The target is the N-terminal region of a bifunctional DNA primase/polymerase from Streptomyces: MTGTAEEAGAVEWLASAADDPQACRAEWESSPPGVVLLPAGRMWDVLMVGGLLGYPTLDALTGRPERPGPVLADFGDARIGFFVPPGTAARWADTGVRCAGRGTWIVAPCPGRASGGARWLVPPDGSGTLNDPVALELAMQDAAARVEGRARGDG

The starting design is a 73-residue minibinder: SDEEIVELLFKIVNEDFFFVNKDEIKKFVKENPEKAKKAIKILEKLQKEFGPENIFISIALKILKIILKEVQQ

This is the structural model for those sequences.
């Protein structure tokens, strides 16, 4: 299976969040540094999991029956962004967890590429699959328990 | 005058660079279009020095240019 067809579908789906999808694709192709500004809030929100929880949360998600949606790592792996349904940012506003919704842009590399450390840990699948907020919340709780267990001396 | 320009640049290129608060930046640019124009000139000079591949400079320029155009409509 070539990655070209899946990559093309992922690129097309992600670019559809832009006001001008064709310009978005051209920008990824030819404009340094190869990232674009995509508005959150219409097609998806992005929930940020930082510190030591990001990768353990992703691990916990992959152990669940739900298919993971897109997951983006930032420059230093300090923050991991989970793409979730639009409206999640509003529902999570008082939880202390950072979630990007309307009024926010996401700095996004092209699926299948990295730019300055920003890269897709789980690329979009092209069909619109998003991370389920309930599954994500449970994965975060599981990850937090595992990290707390290690801090208490499990090793 | 330069303190506000530095503050604007820090809002753009901070630990939340991955998440860009467009509304907050737009409010500043709408209230201070000449400072936004000066920030763009500063960033263009820095881009000549550090190159077009510098992600922070390039994205900050893109953000300010887009927002300034929107505000001036």
């Amino acid at each position: 299976m070539t990655g070209t067809a899946e990559e093309a579908g992922a690129v097309e789906w992600l670019a559809s969040a832009a006001d001008d999808p064709q310009a978005c694709r051209a920008e990824w192709e030819s404009s340094p540094p190869g990232v674009v500004l995509l508005p959150a809030g219409r097609m998806w929100d992005v929930l940020m999991v930082g510190g030591l929880l990001g990768y353990p949360t992703l691990d916990a998600l992959t152990g669940r029956p739900e298919r993971p949606g897109p997951v983006l790592a930032d420059f230093g792996d300090a923050r991991i962004g989970f793409f979730v349904p639009p409206g999640t940012a509003a529902r999570w506003a008082d939880t202390g967890v950072r979630c990007a919704g309307r009024g926010t842009w996401i700095v996004a590399p092209c699926p299948g590429r990295a730019s300055g450390g920003a890269r897709w840990l789980v690329p979009p699948d092209g069909s619109g699959t998003l991370n389920d907020p309930v599954a994500l919340e449970l994965a975060m709780q599981d990850a937090a328990a595992r990290v707390e267990g290690r801090a208490r001396g499990d090793g | 005058s330069d303190e506000e320009i530095v503050e604007l640049l820090f809002k753009i290129v901070n630990e939340d660079f991955f998440f860009v608060n467009k509304d907050e930046i737009k409010k500043f640019v709408k209230e201070n279009p000449e400072k936004a124009k000066k920030a763009i000139k500063i960033l263009e000079k820095l881009q000549k020095e550090f190159g077009p591949e510098n992600i922070f400079i390039s994205i900050a320029l893109k953000i300010l240019k887009i927002i300034l155009k929107e505000v001036q409509q």

The site centers on a target strand carrying Trp105, Ile106 and Val107, with Arg79 and Arg98 nearby and Glu27 and the Pro32–Pro33 loop forming another part of the surface. Binder residues 18–23 run along this strand and the adjoining Gly103, making backbone hydrogen bonds, while the binder's fourth helix lies across Pro33, Val35, Leu37 and Trp105. All structures and binding effects here come from computational prediction, and none has been measured. Each variant is compared with the template, the best design up to that point.

## Variant 1

Lys22→Ile is predicted to weaken binding. Both binder residues make a backbone hydrogen bond to target Gly103 and rest against Trp105, but the binder's Val20 loses its own packing on that tryptophan. The branched isoleucine may disturb the local fit, and the starting design remains the template.

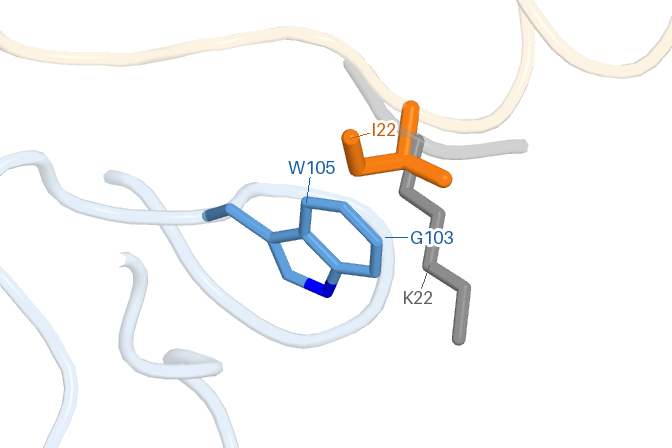
Lys22→Ile beside target Gly103 and Trp105, with the old side chain in gray, the new one in orange and target residues in blue. In every panel, a dashed line is a polar contact in that particular model; only those that persist from model to model count as bonds in the text.

## Variant 2

Phe10→Tyr/Glu15→Pro leaves predicted binding about the same. Binder position 10 has no consistent target contact with either ring. Glu15 only grazes target Arg79 in this template, whereas Pro15 hydrogen-bonds to it through the backbone. With no net gain, neither substitution is kept.

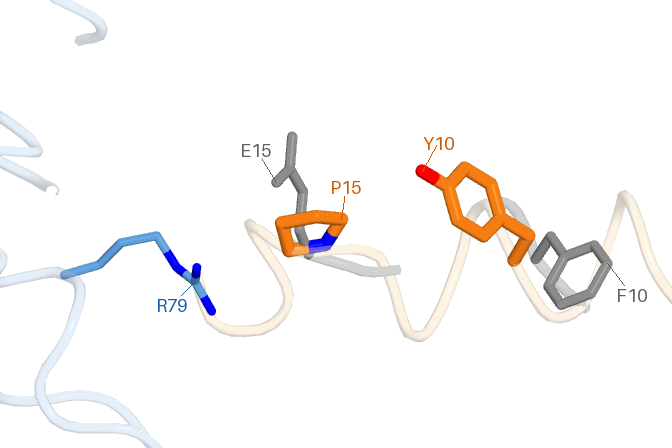
Phe10→Tyr/Glu15→Pro, with target Arg79.

## Variant 3

Asn21→Thr/Ile67→Tyr is predicted to destabilize the complex. Binder position 21 stays marginal to the interface, while position 67 trades nonpolar packing on target Trp105 for a hydrogen bond. The binder's Val20 also loses its packing on Trp105, and Asp23 its contacts with target Gly103. Poorer coverage of the tryptophan could explain the result, though the two substitutions cannot be separated.

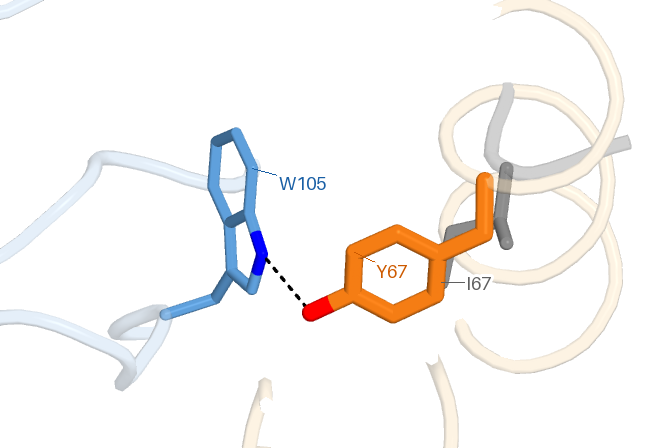
Ile67→Tyr next to target Trp105.

## Variant 4

With Val20→Leu, the binder is predicted to bind more weakly. Leucine preserves the backbone hydrogen bond to target Trp105 but no longer packs against it, and binder Asp23 loses its hold on target Gly103. Valine's compact, β-branched side chain favors strand geometry and probably fits here better than the longer leucine.

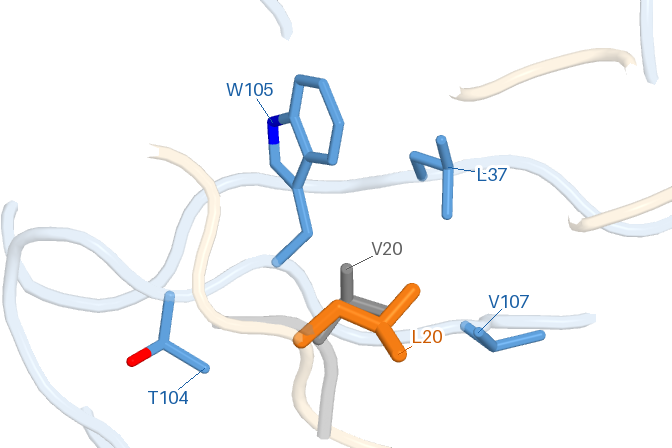
Val20→Leu among target Leu37, Thr104, Trp105 and Val107.

## Variant 5

Asp23→Lys has little predicted effect on binding and is not adopted. The binder's aspartate lies against target Gly103 and shares a backbone hydrogen bond with it, while lysine hardly reaches it. Both this contact and the charge at position 23 therefore seem to matter little.

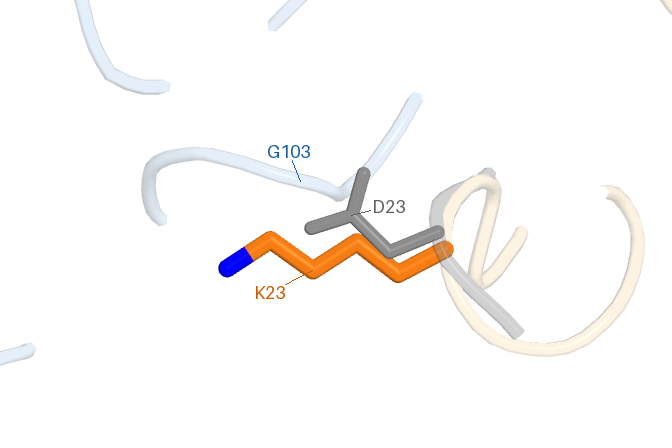
Asp23→Lys near target Gly103.

## Variant 6

Predicted binding is essentially unchanged by Pro52→Glu. Either residue in this binder loop sits against target Pro32, suggesting that the contact does not require a rigid ring. The template retains proline.

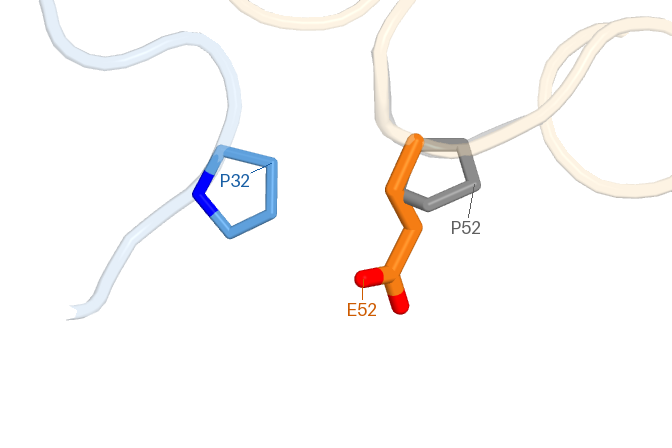
Pro52→Glu beside target Pro32.

## Variant 7

Val20→Asn is predicted to destabilize the complex. As with leucine, the backbone hydrogen bond to target Trp105 survives but the packing does not, and binder Asp23 stops packing on target Gly103. A polar amide is probably a poor replacement for valine against the indole ring.

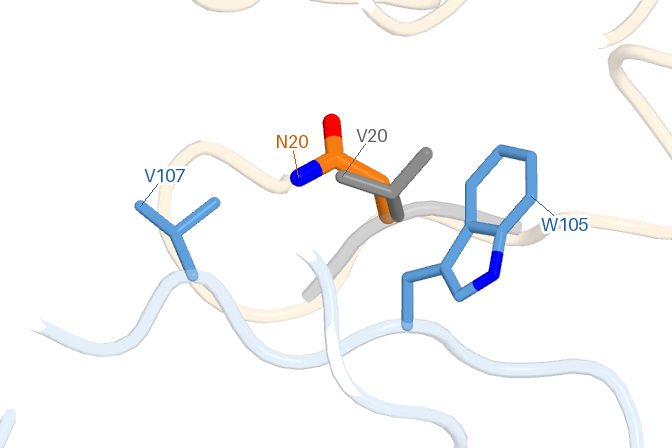
Val20→Asn, with target Trp105 and Val107.

## Variant 8

The Glu3→Pro variant is predicted to bind more tightly and becomes the template. Neither residue at this position in the binder's first helix makes steady contact with the target. Elsewhere, binder Phe19 shifts from target Ala100 toward Arg79 and Gly81, and binder Ile55 gains contact with target Gly116. Proline is often well accommodated at the start of a helix, but the contacts do not reveal how it produces these distant changes.

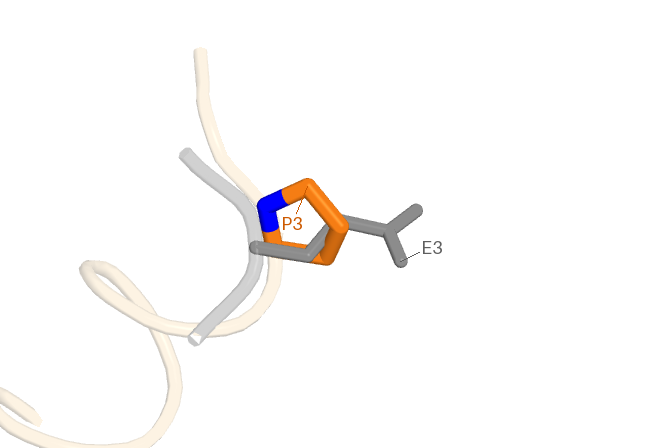
Glu3→Pro, with no target residue close enough to be drawn.

## Variant 9

Val20→Ile/Ile67→Arg is predicted to bind much more weakly. Both new residues still pack on target Trp105, and position 20 keeps its backbone hydrogen bond. Binder Phe19 loses target Arg79 and Gly81, and binder Asp23 its hydrogen bond to Gly103, although the binder's Lys22 and Ile59 gain contacts. Extra bulk at position 20 or a charge beside the tryptophan may be unfavorable, but the contacts do not readily account for so large a loss.

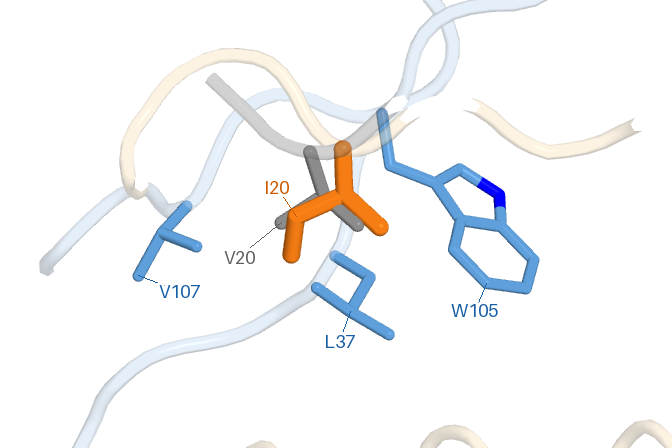
Val20→Ile among target Leu37, Trp105 and Val107.

## Variant 10

Glu15→Lys/Asp23→Tyr weakens predicted binding. In the current template, binder Glu15 forms a salt bridge with target Arg79, and lysine puts a like charge beside that arginine instead. Binder Tyr23 still packs on target Gly103 but lacks the backbone hydrogen bond. Since variant 5 tolerates losing that bond, the charge reversal at position 15 is the likelier cause.

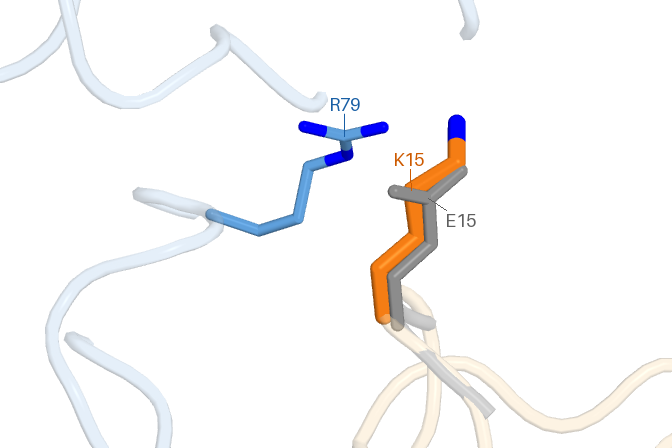
Glu15→Lys near target Arg79.

## Variant 11

The complex is predicted to be less stable with Asp16→Gln/Pro52→Thr. Binder Asp16 forms salt bridges with target Arg79 and Arg98, both of which the neutral glutamine merely brushes. Binder Thr52 likewise makes only glancing contact with target Pro32 and Pro33. The lost charge pairing is a plausible explanation, although the threonine may contribute.

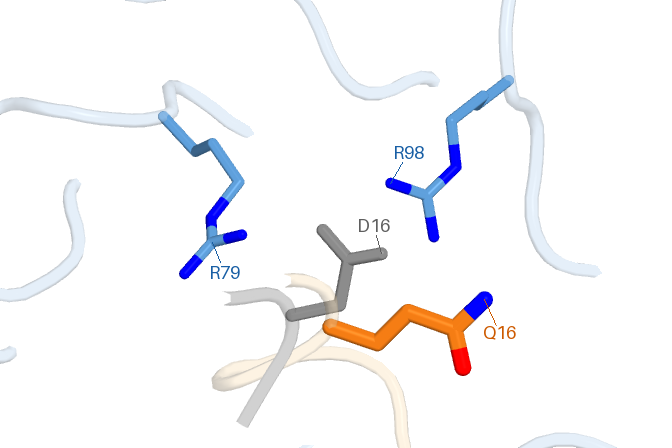
Asp16→Gln, with target Arg79 and Arg98.

## Variant 12

Glu15→His is predicted to bind more weakly. The salt bridge to target Arg79 disappears, and histidine finds no lasting partner. Binder Phe19 moves from target Arg79 and Gly81 back to Ala100, and binder Ile55 exchanges target Gly116 for Phe75. This single substitution suggests that an acid at position 15 is useful once the bridge has formed, which it has not in the template for variant 2.

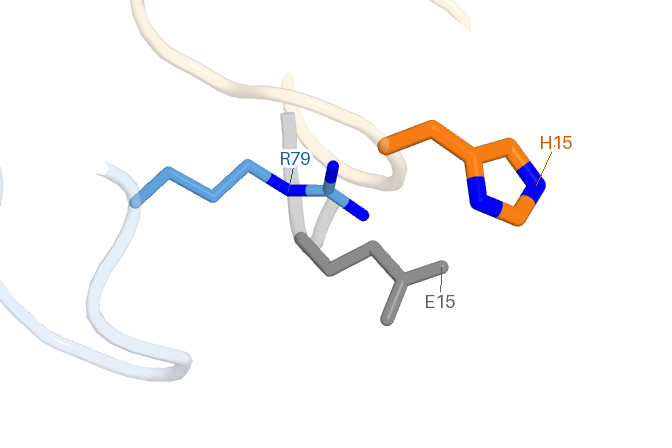
Glu15→His near target Arg79.

## Variant 13

Phe18→Leu/Val20→Ala is predicted to destabilize the complex. Binder Leu18 keeps contact with target Asp74 and Val107 but swaps Phe75 and Ala118 for Leu72 and Ala73. Binder Ala20 no longer packs on target Trp105. Both backbone hydrogen bonds persist, so the smaller side chains probably fill the site less well, with the share of each unresolved.

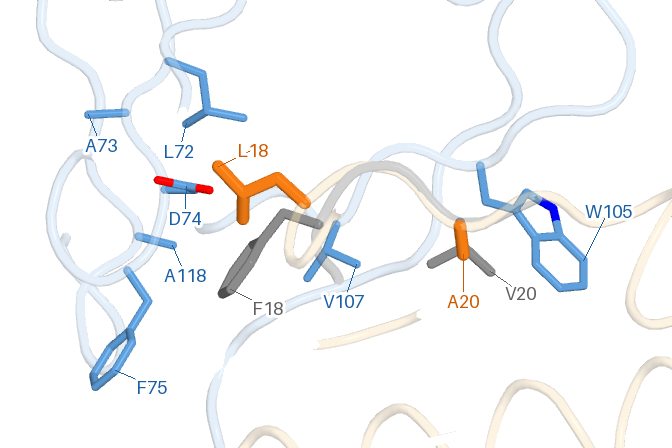
Phe18→Leu/Val20→Ala, with target Leu72, Ala73, Asp74, Phe75, Trp105, Val107 and Ala118.

## Variant 14

Ile55→Val is predicted to stabilize the complex and joins Pro3 in the template. This residue of the binder's fourth helix keeps its packing on target Pro33 and Gly116 while giving up Val35. The shorter side chain may let the helix settle more comfortably, though no added contact explains the gain.

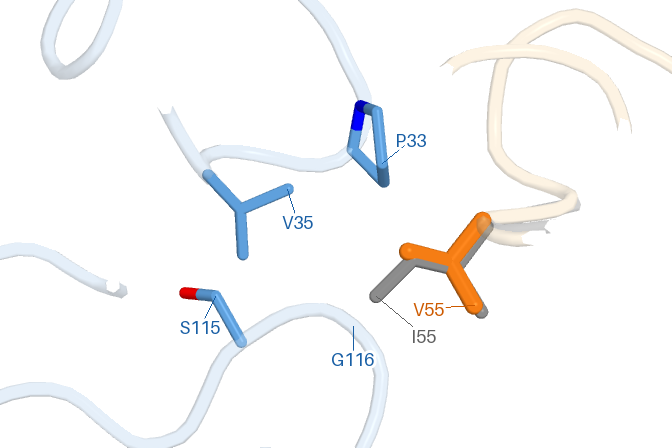
Ile55→Val among target Pro33, Val35, Ser115 and Gly116.

## Variant 15

On its own, Phe18→Leu gives weaker predicted binding. Leucine retains the backbone hydrogen bond to target Val107, stays against Asp74 and gains Leu72, but loses packing on Phe75, Val107 and Ala118. Binder Glu15 also loses its salt bridge to target Arg79. Both leucine variants give up Phe75 and Ala118, suggesting that the broad aromatic ring spans this surface better.

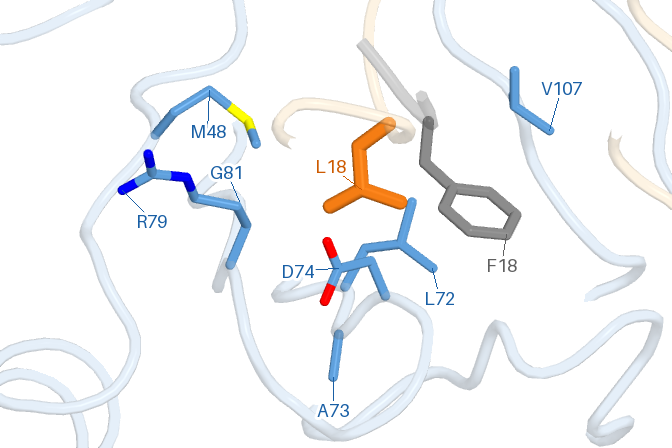
Phe18→Leu, with target Met48, Leu72, Ala73, Asp74, Arg79, Gly81 and Val107.

## Variant 16

Ile59→Val/Lys62→Arg is predicted to bind more tightly, and both substitutions are kept. Binder Val59 stays on target Val107 but releases Val35, and binder Ser58 loses contact with target Pro33. Binder Arg62 preserves lysine's salt bridge to target Glu27 and hydrogen bond to the Val35 backbone, adding packing on Glu27 and a hydrogen bond to the Pro32 backbone. The guanidinium group's ability to engage several acceptors may help, but neither substitution is tested alone.

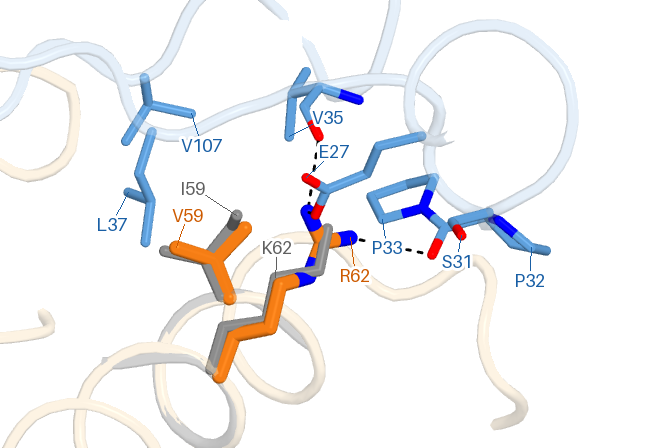
Ile59→Val/Lys62→Arg, with target Glu27, Ser31, Pro32, Pro33, Val35, Leu37 and Val107.

## The final design and the target's preferences

The best design overall carries Glu3→Pro/Ile55→Val/Ile59→Val/Lys62→Arg. It is predicted to bind much more tightly than the starting design, and its interface is modelled with confidence.

Its sequence is: SDPEIVELLFKIVNEDFFFVNKDEIKKFVKENPEKAKKAIKILEKLQKEFGPENVFISVALRILKIILKEVQQ

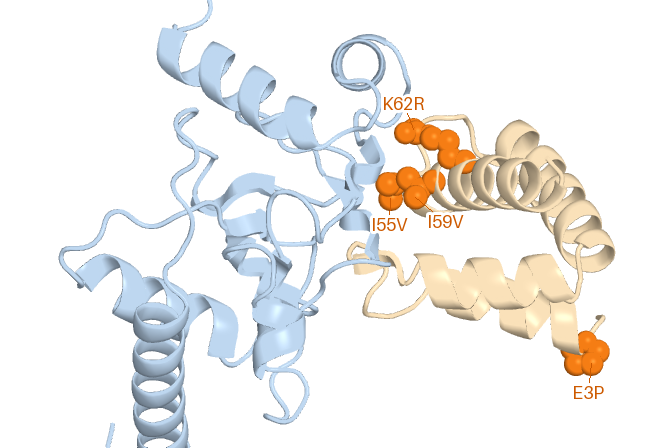
The final complex, with the target in pale blue, the binder in pale orange and side chains that differ from the start as orange spheres.

The predictions favor a binder that pairs its backbone with target Gly103, Trp105 and Val107 and supports that pairing with well-fitted nonpolar side chains. Binder position 18 favors phenylalanine over leucine, and position 20 favors valine, since every variant that replaces it has weaker predicted binding. Binder Phe19, never varied, covers target Val46, Met48 and Ile106, while the binder's Lys22, Ile63, Ile66 and Ile67 surround Trp105.

Around this core, the models favor acids at binder positions 15 and 16 facing target Arg79 and Arg98. In the binder's fourth helix they favor valine at 55 and the combination of Val59 with Arg62, which reaches target Glu27 and nearby backbone carbonyls. Pro3 helps from outside the interface, whereas binder positions 23 and 52 tolerate lysine and glutamate, respectively. The changes to avoid, on these predictions, are removing or reversing the negative charges opposite the target arginines, shrinking the binder's Phe18, and disturbing the packing around target Trp105, including with isoleucine at binder position 22 and possibly with polar or charged groups at 67.